How can an antibody grip a surface where charged side chains sit right beside oily ones? On this DUF4262 domain-containing protein, lysine and glutamate lie among leucines, and covering them all means paying for the water that the charges lose. Every structure and outcome here is computed, with binding inferred from models of the complex and never measured.

Target sequence: MEKIKAGIEHYGWYVIQVLEDDNNPPFGYSIGLFETFGHPEVLIVGLKLELIHSLINIIGEQIRNGETFQESHFYSDILTNYQCYFTSVNPESYNDYVYQAINYYNESNFPLLQYIYPTVKGIYPWEAEWPEEIAYLQPILGKSPYA

Starting antibody variable domains: VH: EVQLVQSGPELKKPGASVKVSCKASGYTFIDDDINWVRQAPGQGLEWMGWIVEIGRITTYADDFKGRFVFSLDTSVSTAYLQISSLKAEDTAVYYCERDYYYDNWGQGTLVTVSS VL: DIQVTQSPSSLSASVGDRVTITCITSTDDTLYSNWYQQKPGKVPKLLISGTTKLQPGVPSRFSGSGSGTDFTLTISSLQPEDVATYYCLQYYGESPTFGQGTKVEIK

Modelled complex:
Amino acid sequence: MEKIKAGIEHYGWYVIQVLEDDNNPPFGYSIGLFETFGHPEVLIVGLKLELIHSLINIIGEQIRNGETFQESHFYSDILTNYQCYFTSVNPESYNDYVYQAINYYNESNFPLLQYIYPTVKGIYPWEAEWPEEIAYLQPILGKSPYA
Amino acid sequence: EVQLVQSGPELKKPGASVKVSCKASGYTFIDDDINWVRQAPGQGLEWMGWIVEIGRITTYADDFKGRFVFSLDTSVSTAYLQISSLKAEDTAVYYCERDYYYDNWGQGTLVTVSS
Amino acid sequence: DIQVTQSPSSLSASVGDRVTITCITSTDDTLYSNWYQQKPGKVPKLLISGTTKLQPGVPSRFSGSGSGTDFTLTISSLQPEDVATYYCLQYYGESPTFGQGTKVEIK
Repeated sequence: MEKIKAGIEHYGWYVIQVLEDDNNPPFGYSIGLFETFGHPEVLIVGLKLELIHSLINIIGEQIRNGETFQESHFYSDILTNYQCYFTSVNPESYNDYVYQAINYYNESNFPLLQYIYPTVKGIYPWEAEWPEEIAYLQPILGKSPYA
Repeated sequence: EVQLVQSGPELKKPGASVKVSCKASGYTFIDDDINWVRQAPGQGLEWMGWIVEIGRITTYADDFKGRFVFSLDTSVSTAYLQISSLKAEDTAVYYCERDYYYDNWGQGTLVTVSS
Repeated sequence: DIQVTQSPSSLSASVGDRVTITCITSTDDTLYSNWYQQKPGKVPKLLISGTTKLQPGVPSRFSGSGSGTDFTLTISSLQPEDVATYYCLQYYGESPTFGQGTKVEIK
């Protein structure tokens, strides 16, 4: 908790990284984007932890510079040559993922977006072409565009 | 199977530049990174940084911010390390390495910087 | 970048001895450690990933443990083919850091 408070005070947000285990993909999320900027926290599931950390920092710096990312929107300008999508995380998923954010805010009433990434060919997890060998890596924790 | 094949040894003078290539074969479409690792003669391993295809995100270790530049050319599945303003202390073997999960290392590229 | 202190820098032991190599980080933020073996003239080989996961084809005499600041590679019974230099790679945030290495020799 002290490191989280210090990171938020110094940088505006802190990044939590959670190592994979036999049954669960790795994931990470921000704490402090909501307190510092009024922006939803950001959750990323299924990427290498180092990359998750970099992506959350990239998103955080864009938010610091005035960007606002909204649920149910595609964005093409966060990363060079890659699209992404944001969805609001269902409240029932908060306890499975963002435990330290719940502790920091003392409740689950902070907004949370899932950053959803496609394959290098632009295929998203809700598409039929999403590769079977990686299907478990990115569960969709909110509404998809076609649901 | 995935293989990383690096360009051959380089002999350079101080002040010159060098570009080491690392060609991946058998590469998959998942968000693999390429790490660069330096080993000076008789010395230990130093992690220099990494580059990943998604967004061309780069991270450099503190000692390698400046003269060291990573890049990718996805059309030929090749990662590059460019070193500018070469110094004698840049003499080392430079490895590319993919993802700790699969333990794939290039064979190393010896860069020698001497007068 | 975190600081990593690997100890000992070298050791000499007999065949069959238990060997312990330790990496200590400057902060307790290390998420996990990997352990690499490098024989002279060869590229490094991953032995242990994620602090404890033995890689395929690596003998079971190798094991890894640790958390917080202290991470350890253990060779339960040293064999002649284990003569090498061993490195930890400590992961924190976006930038892992190698320990300086431990040269293991047979008496």

Residues are numbered sequentially along each chain, and the antibody's are marked heavy or light. Each candidate is made from, and compared with, the parent sequence, meaning the best design so far.

## Candidate 1

Q: Heavy Y100, in CDR-H3, only grazes target E20. What does the replacement Y100→R do?

A: Computed binding goes up, and this becomes the parent sequence. The arginine forms a salt bridge with target E20, hydrogen-bonds to the G46 backbone and rests against K48. Heavy D31 also gains a hydrogen bond to the target K48 backbone. A long, positive side chain probably suits these acceptors better than a ring does.

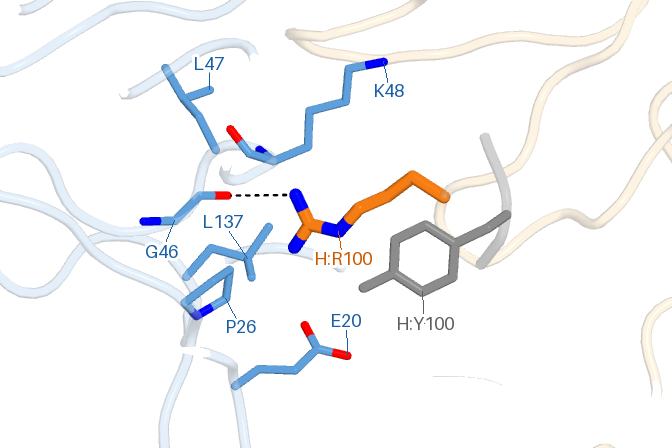
Heavy Y100→R near target E20, G46 and K48, with the old side chain gray, the new one orange and target residues blue. Only one of the repeated predictions is pictured each time, with dashes for its possible hydrogen bonds; a bond that most other predictions lack is treated as absent in the text.

## Candidate 2

Q: Light Y32 lies against target L19, while light Y92 has no lasting contact. What follows from Y32→T with Y92→L?

A: The candidate is predicted to bind more weakly and is dropped. Threonine still meets target L19, and leucine finds no partner. Smaller side chains may fill the space less well, but the contacts single out neither replacement.

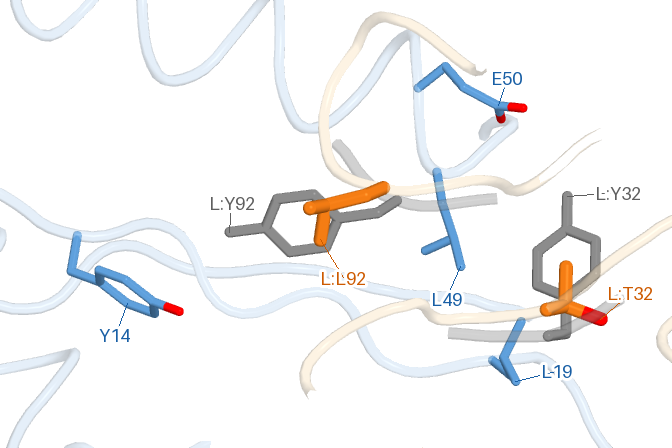
Light Y32→T and Y92→L with target Y14, L19, L49 and E50.

## Candidate 3

Q: Heavy Y27, in CDR-H1, brushes target V120. How does Y27→P fare?

A: It is predicted to be harmless, and the parent sequence stays. Proline makes no steady contact, while heavy I57 picks up target L55. The tyrosine's glancing touch apparently contributes little.

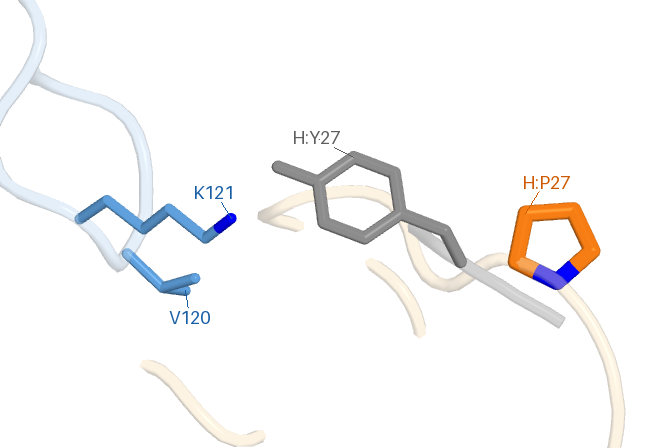
Heavy Y27→P with target V120 and K121.

## Candidate 4

Q: Heavy F29 covers target E133 and I134, and heavy R100 engages E20, G46 and K48. Light Y91 leans on target E50, and light Y92 is unengaged. What about heavy F29→I and R100→V with light Y91→L and Y92→F?

A: Predicted affinity falls, so none is kept. Heavy I29 loses touch with the target, and heavy V100 merely skims E50. Light L91 retains that glutamate, and light F92 stays idle. Losing the arginine's polar bonds is a plausible cause, though the other replacements may share the blame.

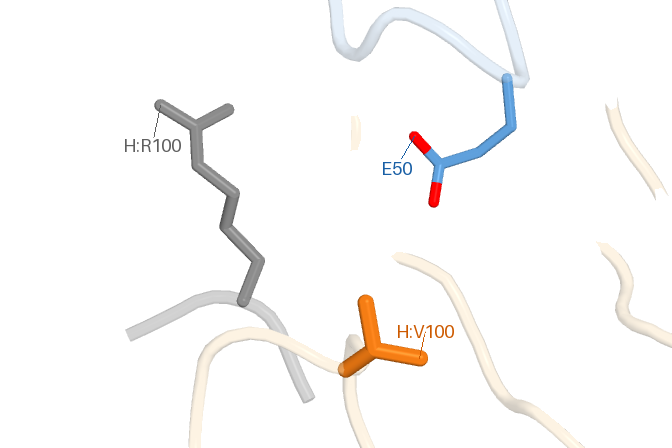
Heavy R100→V with target E50.

## Candidate 5

Q: Heavy D33 lies against target K48 and forms a salt bridge with it, and light L31 touches Q17. What comes of heavy D33→S with light L31→V?

A: The pair is predicted to be helpful, and both enter the parent sequence. Serine hydrogen-bonds to target K48, and valine keeps Q17. Heavy I57 gains target L55, while heavy F29 leaves E133. Heavy D99 also pairs with K48, so a small neutral partner may suffice at 33, though the gain could come from either replacement.

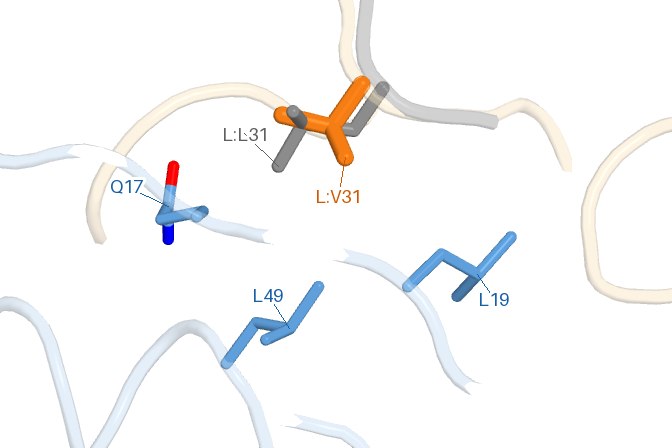
Light L31→V with target Q17, L19 and L49.

## Candidate 6

Q: Heavy S33 hydrogen-bonds to target K48, and light E94 to H53, S54 and N57. Where do heavy S33→D and light E94→Y lead?

A: Computed binding goes down, and the parent sequence stands. Aspartate restores the salt bridge to target K48, but tyrosine only rests on H53. The lost hydrogen bonds along that helix may be the cost, or the returning aspartate, or both.

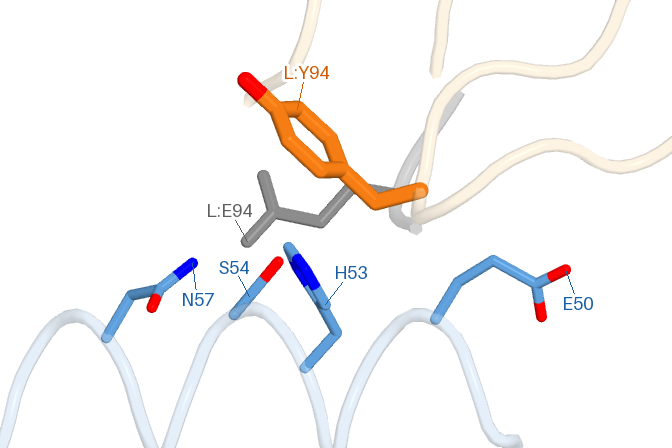
Light E94→Y with target E50, H53, S54 and N57.

## Candidate 7

Q: Heavy W50 covers target E50 and L51, and heavy G55 skims L79 and T80. Light Y91 meets target E50, and light E94 bonds to H53, S54 and N57. What happens with heavy W50→N and G55→F plus light Y91→K and E94→Q?

A: Predicted affinity falls steeply, and all are discarded. Heavy N50 makes no lasting contact, and light Q94 hydrogen-bonds only to target S54. Heavy F55 reaches target L51, L79 and Y82, and light K91 forms a salt bridge with E50. These additions may not repay the loss of tryptophan's broad face, and replacing glycine could also strain the loop.

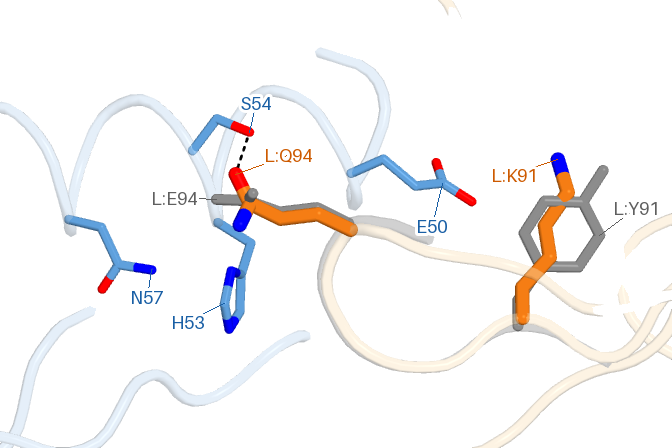
Light E94→Q and Y91→K with target E50, H53, S54 and N57.

## Candidate 8

Q: Light G50, in CDR-L2, is at the edge of contact with target L19. What is the effect of G50→I?

A: This replacement is predicted to be harmful and is left behind. Isoleucine does settle against target L19, and the heavy chain gains contacts too, so the contacts do not explain the result. Perhaps a branched side chain fits this loop poorly.

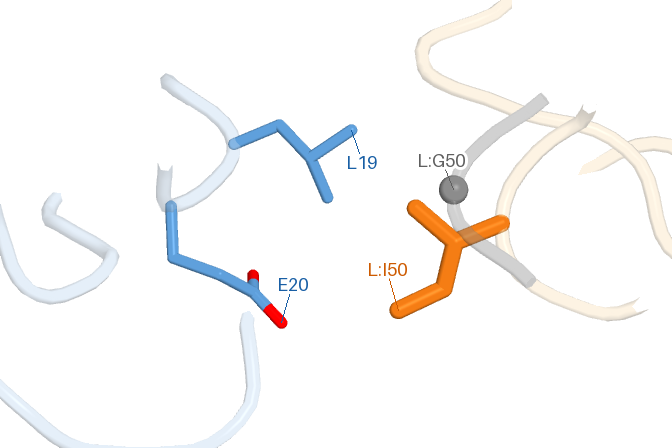
Light G50→I with target L19 and E20.

## Candidate 9

Q: Heavy I54 touches target L51, L79 and Y82, and heavy I57 touches L55, I58 and L79. Heavy D99 pairs with target K48, and light Y91 meets E50. How do heavy I54→Q, I57→D and D99→S with light Y91→F compare?

A: Computed binding is about level, so the parent sequence remains. Heavy Q54 keeps only target Y82, heavy D57 and S99 barely reach the target, and light F91 holds E50. The contacts do not explain why giving up oily packing and a salt bridge costs so little.

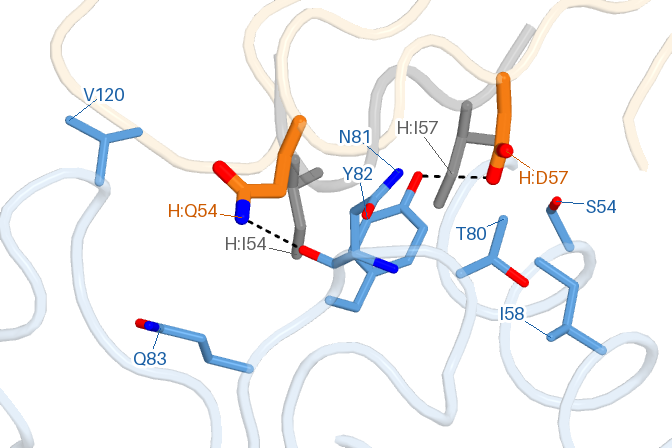
Heavy I57→D and I54→Q with target S54, I58, Y82 and V120.

## Candidate 10

Q: Heavy F29 rests on target I134, and heavy I54 on L51, L79 and Y82. Light Y91 meets target E50, and light E94 bonds to H53, S54 and N57. What of heavy F29→Y and I54→F with light Y91→L and E94→D?

A: This candidate is predicted to bind more tightly and takes over as the parent sequence. Heavy Y29 keeps target I134, and heavy F54 lies on L55, L79 and Y82. Light L91 and D94 both touch target E50, and D94 hydrogen-bonds to S54. Heavy I30 adds target L47 and T119. The phenyl ring may fill the oily patch better, but no replacement is isolated here.

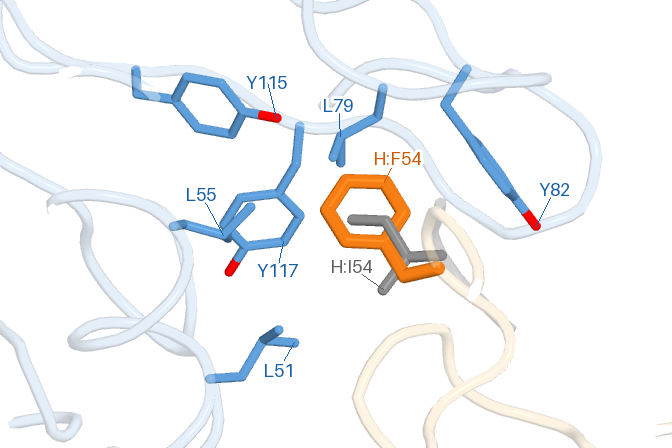
Heavy I54→F with target L51, L55, L79 and Y82.

## Candidate 11

Q: Light D28, in CDR-L1, forms a salt bridge with target K3. What does D28→E bring?

A: Predicted affinity hardly moves, and aspartate stays. Glutamate makes only faint contact with target K3, suggesting that this salt bridge matters little, as is common for pairs exposed to water.

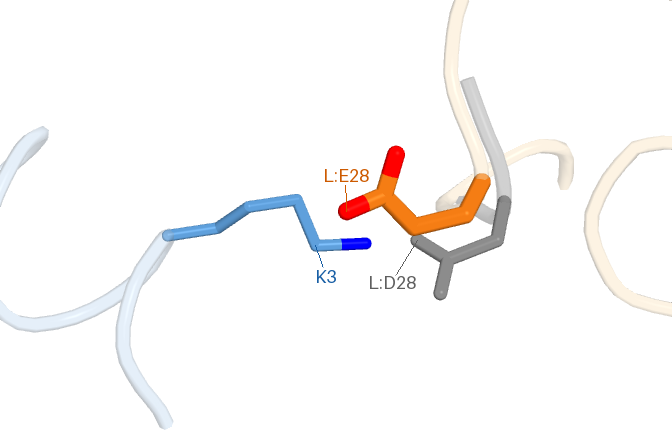
Light D28→E with target K3.

## Candidate 12

Q: Light D94 touches target E50 and hydrogen-bonds to S54. What does D94→E do?

A: The replacement is predicted to be neutral and is not adopted. Glutamate keeps the bond to target S54, so either acid seems to serve. The gain in candidate 10 therefore probably comes from its other replacements.

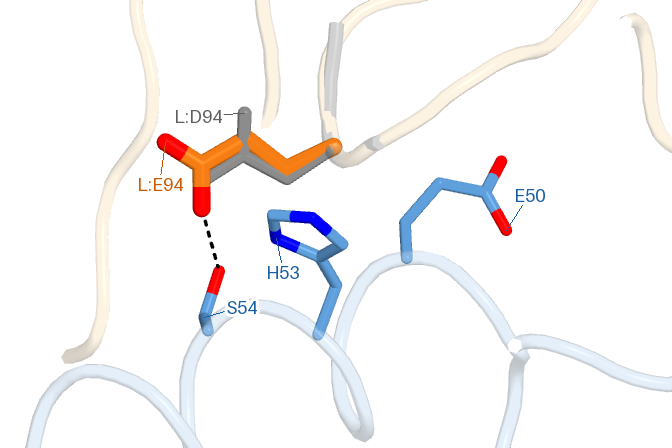
Light D94→E with target E50, H53 and S54.

## Candidate 13

Q: Heavy T28 grazes target V120, and heavy Y101 grazes L137. What results from T28→Y with Y101→F?

A: Down goes computed binding, and neither is retained. Neither new ring holds a contact. Heavy D31 no longer packs against target K48, and heavy N35 loses its hydrogen bond to it, so the harm may come indirectly from disturbing the lysine's surroundings.

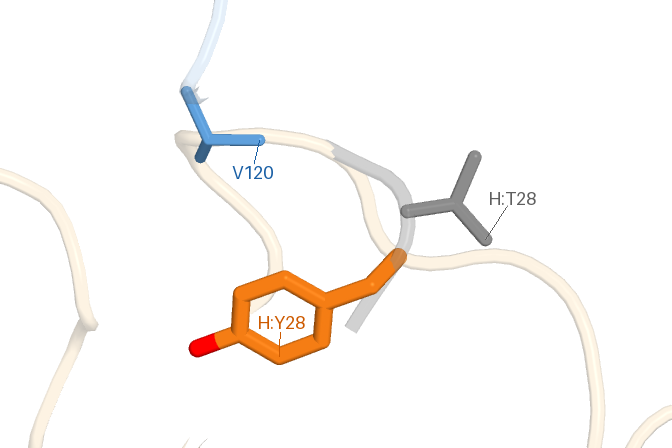
Heavy T28→Y with target V120.

## Candidate 14

Q: Heavy D31 engages target L47 and K48, and heavy I57 spans L51, L55, I58 and L79. Light D29 touches target K3, and light Y92 hydrogen-bonds to Y14. What about heavy D31→T and I57→V with light D29→L and Y92→L?

A: The set is predicted to be harmful, leaving the parent sequence unchanged. Heavy T31 and V57 barely reach the target. Light L29 keeps target K3, but light L92 loses Y14. Heavy N35 and R100 also let go of target K48. Several small losses probably add up.

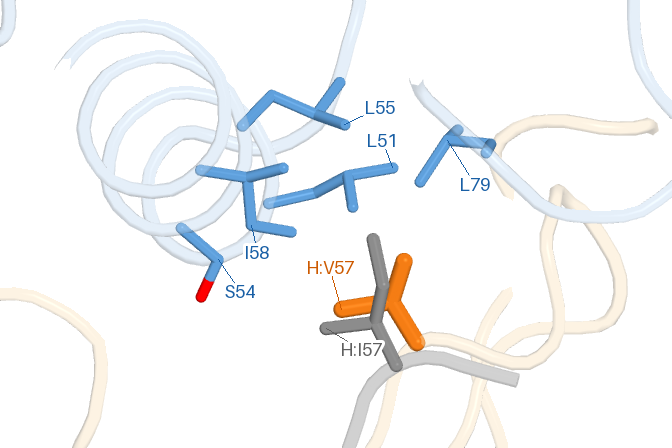
Heavy I57→V with target L51, L55, I58 and L79.

## Candidate 15

Q: Heavy I30 sits against target L47, Y117, T119 and V120, and heavy F54 against L55, L79 and Y82. How do I30→S and F54→E fare?

A: Weaker binding is predicted, and both are set aside. Serine only skims its neighbours. Glutamate keeps target Y82 and reaches V120, bonding to its backbone, but leaves L55 and L79. Heavy N35 loses target K48 as well. Reduced nonpolar packing is a likely cause, though the two replacements cannot be separated.

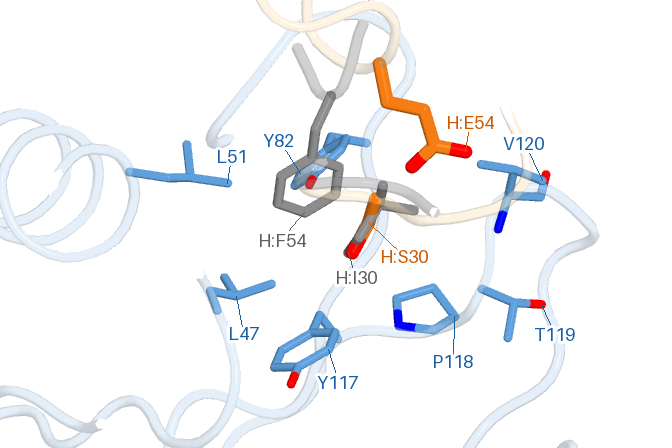
Heavy F54→E and I30→S with target L47, Y82, Y117, T119 and V120.

## Candidate 16

Q: Heavy R100 pairs with target E20, bonds to the G46 backbone and lies along K48. What follows from R100→F?

A: Predicted affinity falls, so arginine stays. Phenylalanine rests on target E50 instead. Heavy S33 and N35 lose their hydrogen bonds to target K48, although heavy D31 and D32 gain salt bridges to it. Like tyrosine and valine, phenylalanine lacks the positive charge that E20 appears to favor.

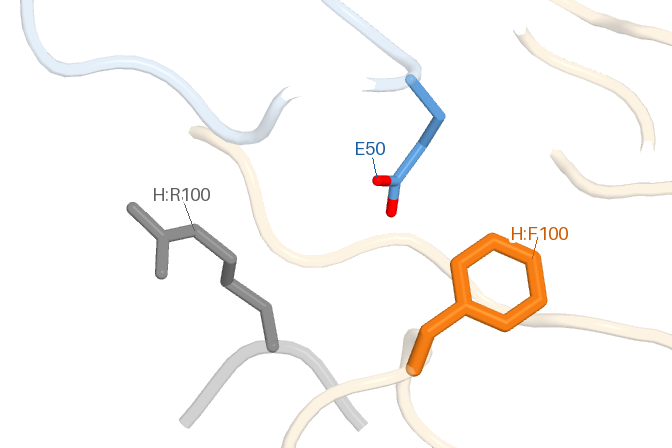
Heavy R100→F with target E50.

## What the predictions favor

The best design is candidate 10, with a confidently modelled interface and predicted binding far above the start. It carries heavy F29→Y, D33→S, I54→F and Y100→R, and light L31→V, Y91→L and E94→D.

Final sequence: VH: EVQLVQSGPELKKPGASVKVSCKASGYTYIDDSINWVRQAPGQGLEWMGWIVEFGRITTYADDFKGRFVFSLDTSVSTAYLQISSLKAEDTAVYYCERDRYYDNWGQGTLVTVSS VL: DIQVTQSPSSLSASVGDRVTITCITSTDDTVYSNWYQQKPGKVPKLLISGTTKLQPGVPSRFSGSGSGTDFTLTISSLQPEDVATYYCLQLYGDSPTFGQGTKVEIK

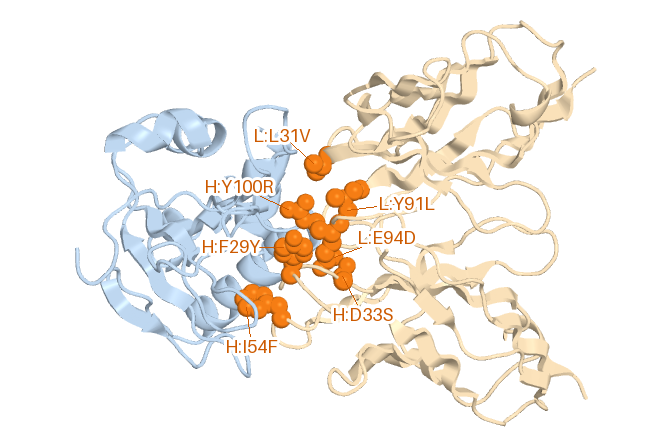
The final complex, with the target pale blue, the binder pale orange and side chains that differ from the start as orange spheres.

The clearest preference is for arginine at heavy 100, reaching target E20 and the G46 backbone. Beside it, target K48 is held by polar partners, heavy D31, S33, N35 and D99, and several candidates with weaker predicted binding disturb this group.

Nonpolar contacts come from heavy I30 on target L47 and Y117, heavy W50 on E50 and L51, and heavy F54 and I57 on the patch around L55 and L79. The predictions lean toward large hydrophobic side chains here, although that evidence comes from combined replacements, and one candidate tolerates polar residues at heavy 54 and 57. On the light chain, they favor keeping tyrosines at 32 and 92, and either acid at 94 to bond with target S54.

The models argue against an uncharged residue at heavy 100, isoleucine at light 50, and combinations that strip away heavy W50 or I30. They also caution against trusting a new contact on its own, since an added salt bridge or oily contact can accompany a fall in predicted affinity.